# Editing an antibody against a Bacteroidales HTH domain

The target is an HTH araC/xylS-type domain-containing protein from Bacteroidales, possibly just one domain of it.

Target sequence: MSTKQLYRKIKQYLGITPVEFIRQIRLRKAAQLLEQKKFTVSEVMYMVGFSSPGYFSKCFATQFGCTPRSFLERPEC

Starting antibody Fv, with VH and VL each numbered sequentially: VH: QVQLEQSGAEVKKPGSSVKVSCKASGPTFDDYWTSWVRQAPGQGLEWMGRIMPSLGAVNYAQKFQGRVTFTADKSTATSYMELRSLKSEDTAVYYCARADDYSRRNYLDVWGLGTTVTVSS VL: DIVMTQSPLSLPVIPGEPASISCRSSQSLSSPFFGQSLDWYLQKPGQSPQLLIYLVSNRASGVPDRFSGSGSGTDFTLTISRVEAEDVGVYYCLQLRGYGPGTFGGGTKLEIK

A model of the two together, with the target as the first chain:
Amino acid sequence: MSTKQLYRKIKQYLGITPVEFIRQIRLRKAAQLLEQKKFTVSEVMYMVGFSSPGYFSKCFATQFGCTPRSFLERPEC
Amino acid sequence: QVQLEQSGAEVKKPGSSVKVSCKASGPTFDDYWTSWVRQAPGQGLEWMGRIMPSLGAVNYAQKFQGRVTFTADKSTATSYMELRSLKSEDTAVYYCARADDYSRRNYLDVWGLGTTVTVSS
Amino acid sequence: DIVMTQSPLSLPVIPGEPASISCRSSQSLSSPFFGQSLDWYLQKPGQSPQLLIYLVSNRASGVPDRFSGSGSGTDFTLTISRVEAEDVGVYYCLQLRGYGPGTFGGGTKLEIK
């Protein structure tokens, strides 16, 4: 499947760009790791491929409705 | 339960700006999205955008991009919506709203009473 | 922006009868990464809006059992099994997907005949 075909399918089914799709996957994995309560927010951030704490927190809160720190305290946000 | 107290009604001239405040009482202010919604007379609800003060994160509806600014003061638990270059069609009731307590998802459980902004010459 | 289309615009009902309000989105709200952020609000005459249903089908605290939400993808429905006089007002759906701006439907005015 070509890159152009993949982009078309992601847009068709999910209404988002490939970059947004990858970001959503990484953030879902970050949430799963935070739920384990074995890692700091900073550790989880690096494990899922983010390098900027501010950017990670903004993206996470946009997707899940709360900060990674708040999520670590109470995952049902 | 969180309560949202909004500033009083305003009468403005076209071309001016208005700044509406929304003070939260209760649980942590800065880790919650505060949303701004307006309603012109006889019209439906219109989502303007939202802010999370702890992150400095803002999302604006495309229609208002460039004309609206959301800010917050964490020390007073107050969010602000400033709308610039006012036109008569900006006459509306402006609401702030957010999720209550630990139900911090993107739904609007708690609403202010609204702030009437009238734009007339 | 995702466009939300509500129908009908006006819904006169007889007390005790069922009522249904439709909301359609211009693109699917389904996501493998988070829930379908489709909520329903009621604005009674002279009041601020109040939350009825969140995430398609969950009743907010204090909302009577006669209100239910359903749907998926692009088509969503609010159902009132037995309309009461206190249900009068304008009903709005709201999508608030995590990545885009939120969008309200145009509203449905429920009136008693």

All structures and binding effects described here come from prediction rather than experiment.

## VH A57R

Problem: What does VH A57R, in CDR-H2, do to the starting design?

Solution: The calculation disfavors it. Alanine only grazes target K58, and with arginine no reliable pose emerges. A long, positive side chain may be unwelcome beside that lysine.

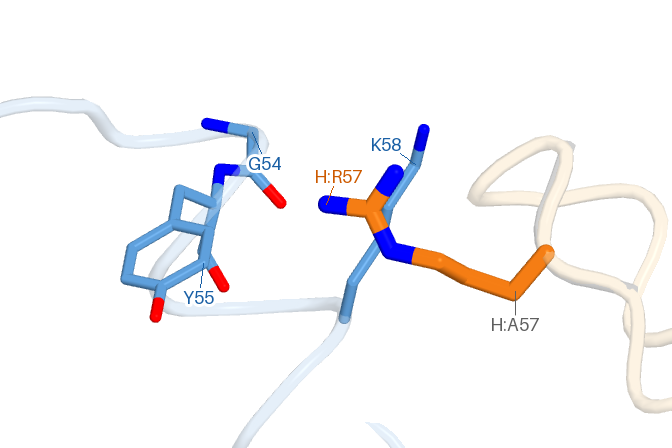
VH A57R, overlaid on the earlier pose near target G54, Y55 and K58, with the old side chain gray, the new one orange and target residues blue. The close-ups each come from a single predicted structure, whose polar contacts are dashed; only those that persist from model to model count as bonds in the text.

## VH L55M

Problem: How does VH L55M fare in the same loop?

Solution: This variant is also disfavored. Leucine rests against target S57, K58 and T67, whereas the methionine variant cannot be placed with confidence. Hydrophobic character alone seems insufficient here.

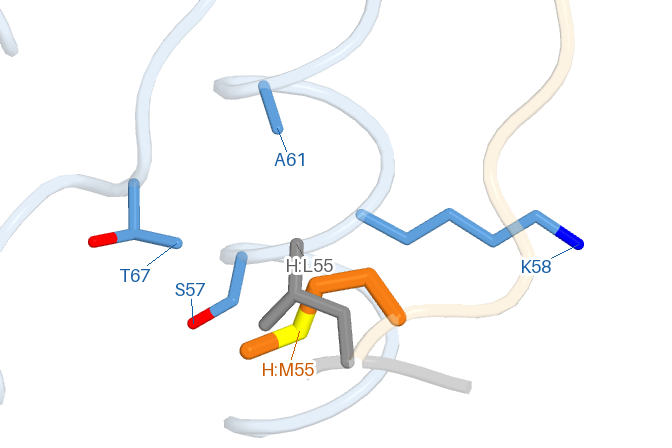
VH L55M with target S57, K58, A61 and T67.

## VH L55V

Problem: What about the shorter side chain of VH L55V?

Solution: The calculation strongly favors it, making it the best design so far. Valine keeps only target K58 from leucine's partners, but VH A57 now packs against target A61 and T62, and VH D31 hydrogen-bonds to target T67. The smaller residue probably lets its neighbors settle closer.

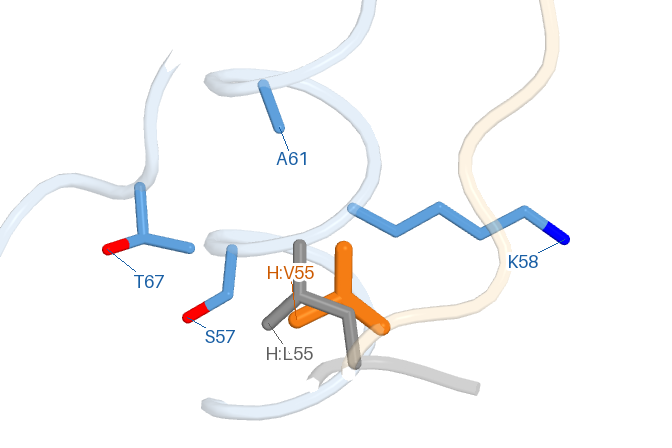
VH L55V with target S57, K58, A61 and T67.

## VL F33Y

Problem: With VH V55 in place, does the hydroxyl added by VL F33Y in CDR-L1 matter?

Solution: The calculation is indifferent, and phenylalanine stays. Its ring lies against target R28, A31, Q32 and F71. Tyrosine keeps Q32 and F71, hydrogen-bonds to Q32 and reaches E35, but gives up R28 and A31. The trade appears even.

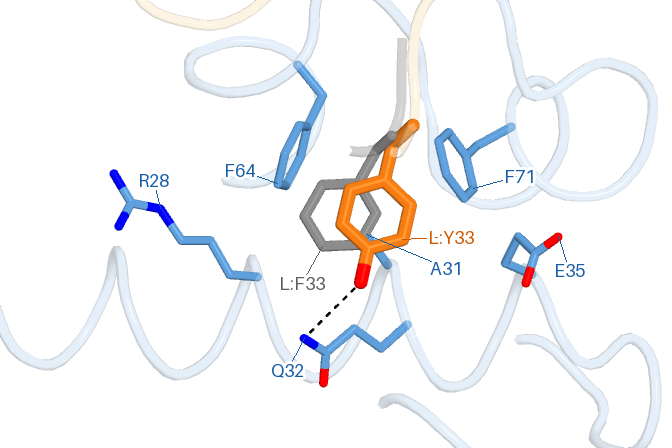
VL F33Y with target R28, A31, Q32, E35, F64 and F71.

## VH G56E

Problem: What follows from placing an acid in CDR-H2 with VH G56E?

Solution: The edit is disfavored. Like glycine, glutamate merely brushes target K58. Meanwhile VH A57 leaves target A61 and T62, and VH N59 loses its hydrogen bond to the target T62 backbone. The loop's shape may depend on glycine's flexibility.

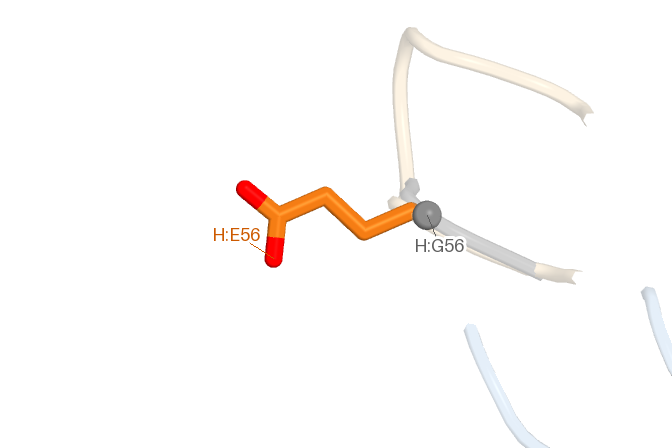
VH G56E, with no target residue near enough to draw.

## VH A57L

Problem: How does a larger hydrophobic residue, VH A57L, compare with alanine?

Solution: It is strongly disfavored. Leucine trades target A61 and T62 for K58, and the pose shifts. CDR-L1 gains contacts with target F21, Q24 and R28, but VH W33, N59 and N106 lose theirs with target G65, T62 and C77, respectively. Leucine seems too large for alanine's space.

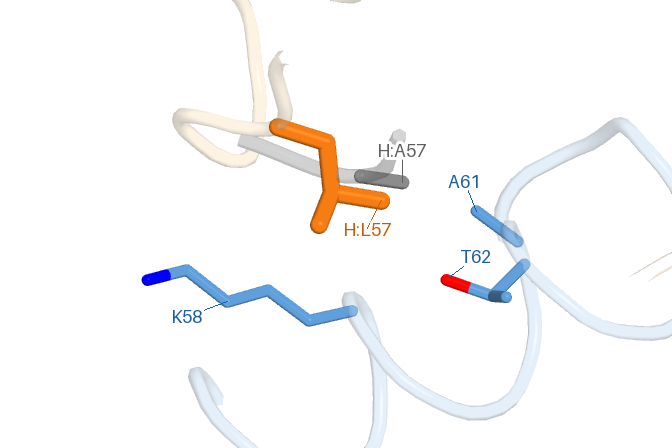
VH A57L with target K58, A61 and T62.

## VH A57I

Problem: Does the different branching of VH A57I change the answer?

Solution: No, the calculation strongly disfavors this too. Alanine's fit against target A61 and T62 gives way to an uncertain pose, again suggesting too little room.

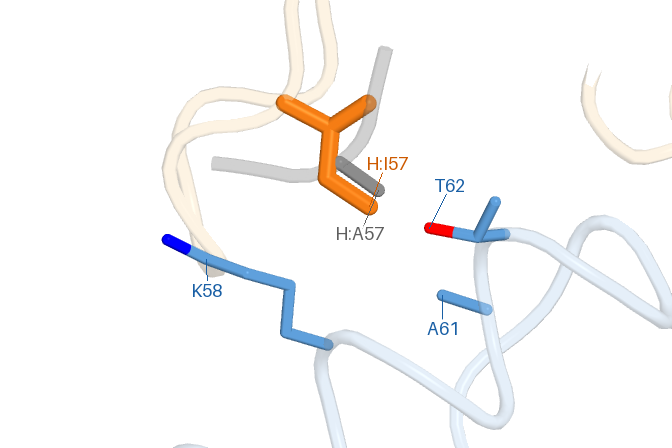
VH A57I with target K58, A61 and T62.

## VL P32E

Problem: What does a negative charge in CDR-L1, from VL P32E, bring?

Solution: The calculation favors it, and it joins VH V55 in the best design so far. Proline has no stable contact at this stage. Glutamate forms a salt bridge with target R28 and a hydrogen bond with target Q32, which apparently outweigh a lost backbone hydrogen bond between VL Y99 and target Q63.

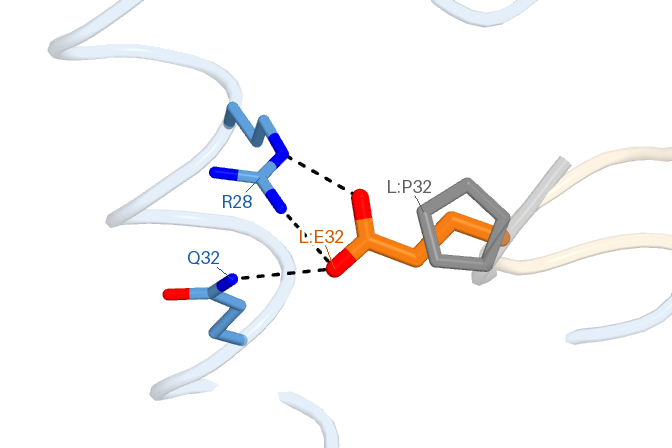
VL P32E with target R28 and Q32.

## VL E32D

Problem: Is VL E32D, with the same charge, an equivalent choice?

Solution: It is disfavored relative to glutamate. Aspartate holds neither target R28 nor Q32. Being a methylene shorter, it probably cannot reach them.

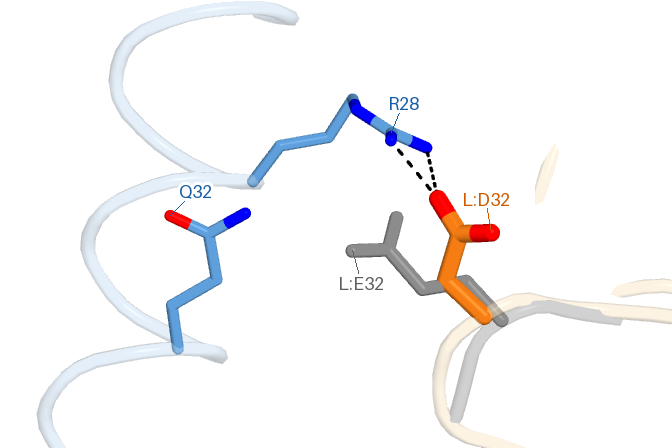
VL E32D with target R28 and Q32.

## VL G35K

Problem: What does a positive charge in CDR-L1, from VL G35K, do?

Solution: The prediction hardly moves, so glycine remains. Lysine adds packing against target E76, the backbones of VL Y99 and target Q63 bond again, and the VH S103 backbone bonds to target R74. However, VH Y102 leaves R74, and VH R105 brings a like charge near it. These effects may cancel.

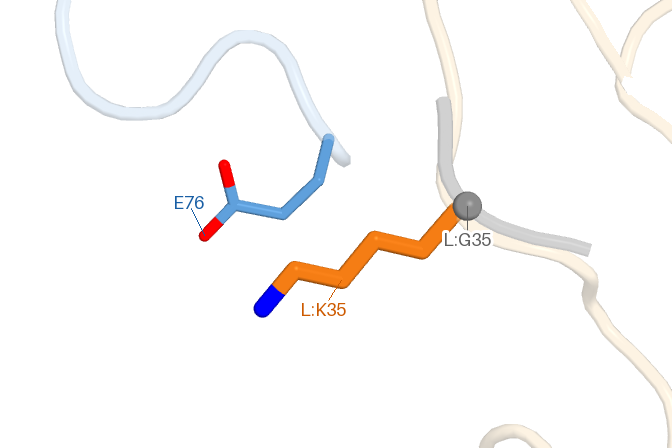
VL G35K with target E76.

## VH V58H

Problem: How is VH V58H, in CDR-H2, received?

Solution: The calculation disfavors it. Valine and histidine both only skim target T62, so the contacts do not explain the difference.

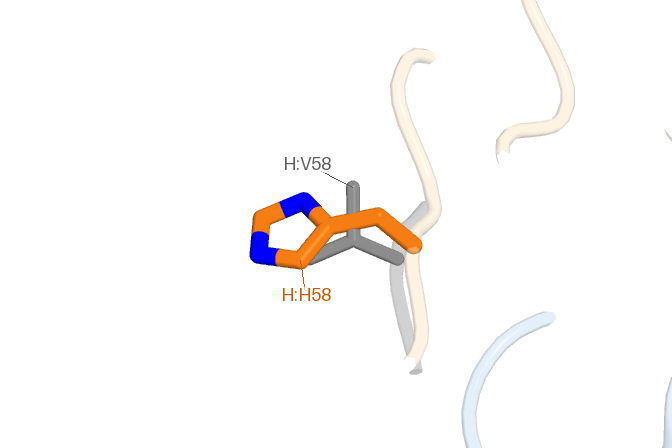
VH V58H, with no target residue in drawing range.

## VH V55I

Problem: What difference does the extra carbon of VH V55I make?

Solution: Isoleucine is disfavored. Valine now touches target S57 and K58, but isoleucine retains only S57, and VH A57 loses target A61. As with leucine and methionine, extra length seems to hinder the loop's seating.

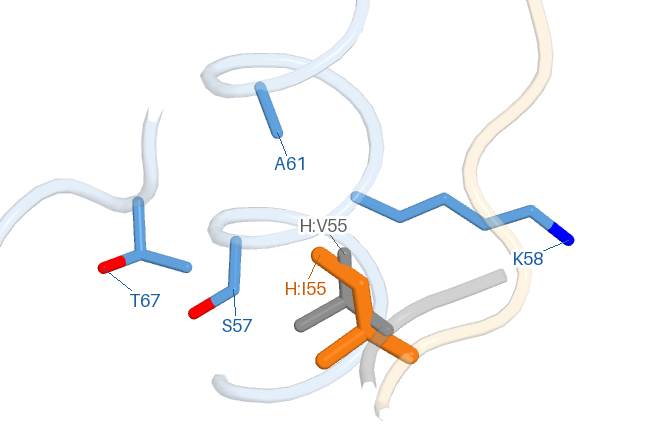
VH V55I with target S57, K58, A61 and T67.

## VL E32V

Problem: How does the small, nonpolar VL E32V compare with glutamate?

Solution: The calculation disfavors it by a wide margin. The salt bridge to target R28 and hydrogen bond to Q32 vanish, leaving a faint touch on target E35. VL F33 also loses R28. Both charge and reach appear to matter.

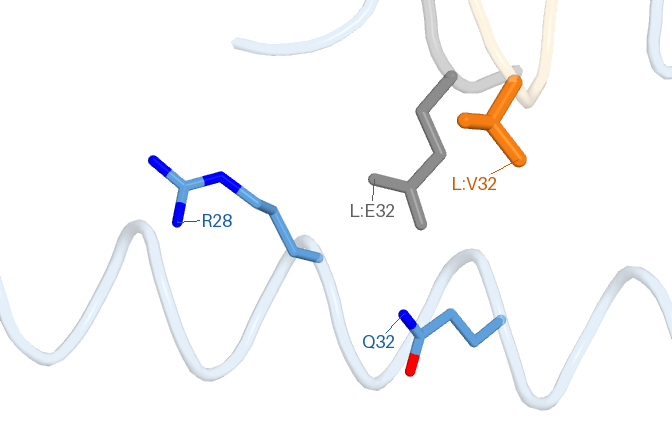
VL E32V with target R28 and Q32.

## VH Y102E

Problem: What happens when VH Y102E puts an acid in CDR-H3?

Solution: It is neither favored nor disfavored, and is not kept. Tyrosine packs against target R74, while glutamate scarcely meets it despite the opposite charge. VH N106 gains packing with target G65, perhaps compensating.

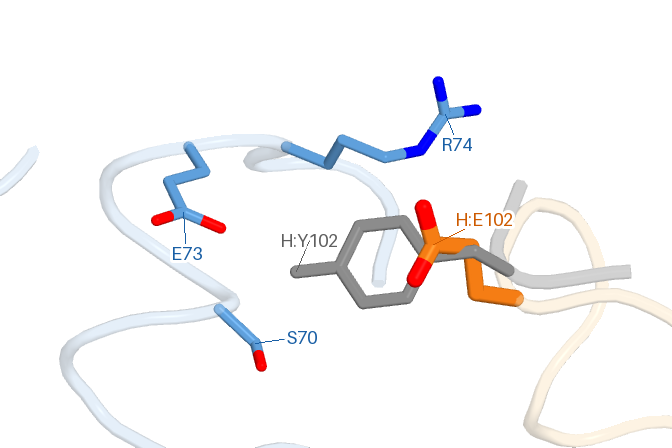
VH Y102E with target S70, E73 and R74.

## VL G98S

Problem: Does VL G98S, in CDR-L3, alter the prediction?

Solution: The result is essentially unchanged, so glycine stays. Serine turns glancing contact with target Q63 and F64 into packing against F64, with no evident benefit.

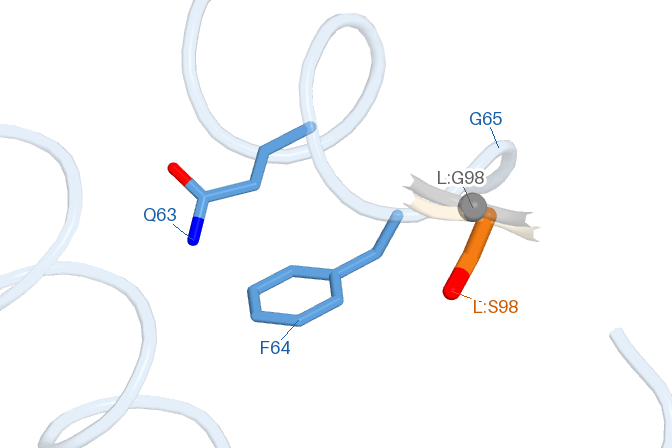
VL G98S with target Q63, F64 and G65.

## VH Y102S

Problem: What comes of a small polar residue in CDR-H3, VH Y102S?

Solution: This variant is favored and becomes the best design so far. Serine gives up tyrosine's packing and only grazes target R74 and C77. VH R105 takes over from N106 in hydrogen-bonding to the target C77 backbone, while VH N106 packs against target G65 and bonds to its backbone. Since glutamate gave no gain, serine's small size may be what allows this arrangement.

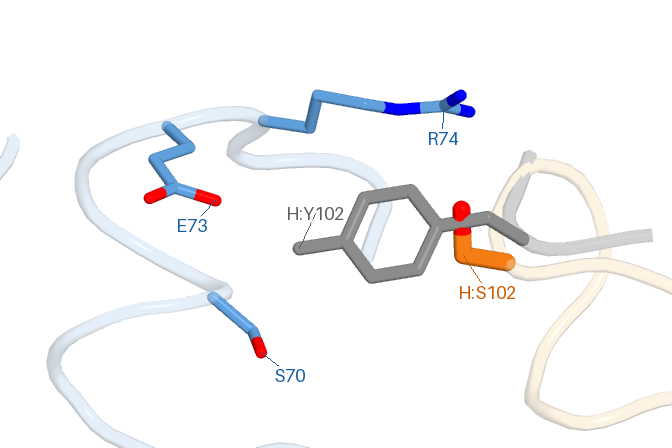
VH Y102S with target S70, E73 and R74.

## VH D31E

Problem: How does lengthening an acid in CDR-H1, with VH D31E, play out?

Solution: The calculation strongly disfavors it. Aspartate hydrogen-bonds to target T67 and S70, whereas glutamate finds no lasting partner. VH R105 also loses its bond to target C77, and VH N106 its packing with target G65. These hydroxyls seem to need the shorter acid.

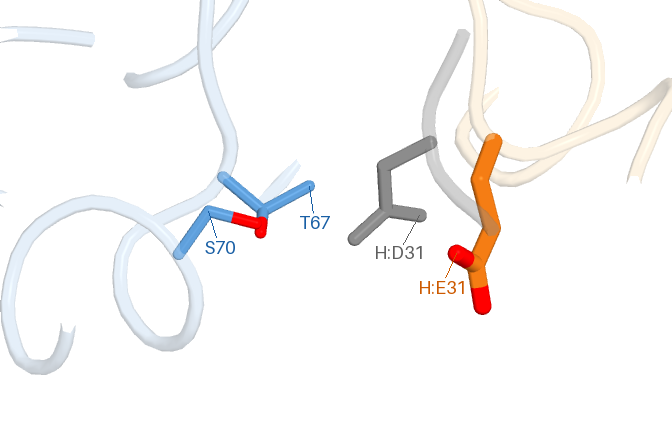
VH D31E with target T67 and S70.

## VH A57H

Problem: What does the ring introduced by VH A57H do in CDR-H2?

Solution: Histidine is heavily disfavored. Alanine nestles among target K58, A61 and T62, and replacing it leaves no trustworthy pose. Crowding is again the likely cause.

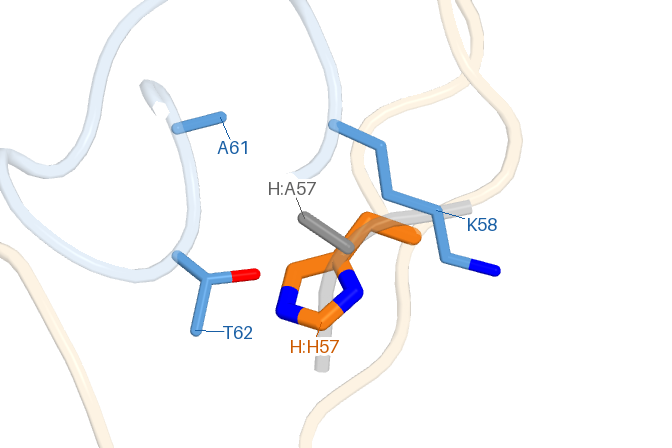
VH A57H with target K58, A61 and T62.

## What the target wants from a binder

The best design overall carries VH L55V, VH Y102S and VL P32E. The calculation strongly favors it over the start and models its interface confidently.

Final sequence: VH: QVQLEQSGAEVKKPGSSVKVSCKASGPTFDDYWTSWVRQAPGQGLEWMGRIMPSVGAVNYAQKFQGRVTFTADKSTATSYMELRSLKSEDTAVYYCARADDSSRRNYLDVWGLGTTVTVSS VL: DIVMTQSPLSLPVIPGEPASISCRSSQSLSSEFFGQSLDWYLQKPGQSPQLLIYLVSNRASGVPDRFSGSGSGTDFTLTISRVEAEDVGVYYCLQLRGYGPGTFGGGTKLEIK

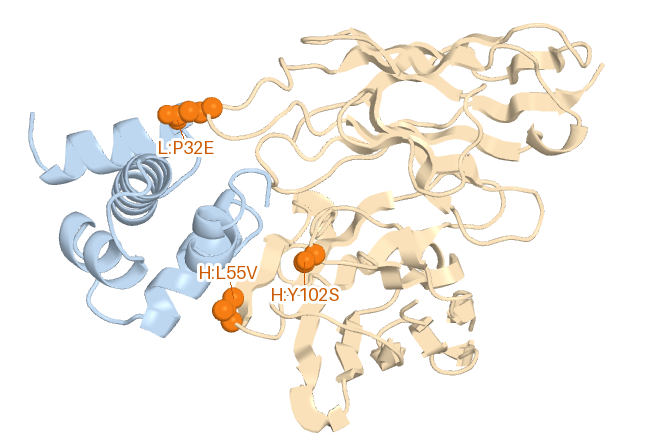
The final complex, with the target pale blue, the binder pale orange and the side chains that differ from the start as orange spheres.

Against the target helix bearing S57, K58, A61 and T62, the predictions favor a compact CDR-H2: valine at VH 55, glycine at VH 56 and alanine at VH 57. Nearby, VH W33 and M52 cover target A61, and VH N59 bonds to the target T62 backbone.

They favor acids of matched length: glutamate at VL 32 for target R28 and Q32, and aspartate at VH 31 for target T67 and S70. In CDR-H3 they favor serine at VH 102, with VH R105 and N106 bonding to the backbone of target C77 and G65. The aromatic VL F33 and F34 cover target F64 and F71, and tyrosine does about as well at VL 33.

The predictions advise against enlarging VH 55 to 58, swapping either acid for the other, or making VL 32 nonpolar. Extra contacts from VL G35K or G98S bring no computed gain.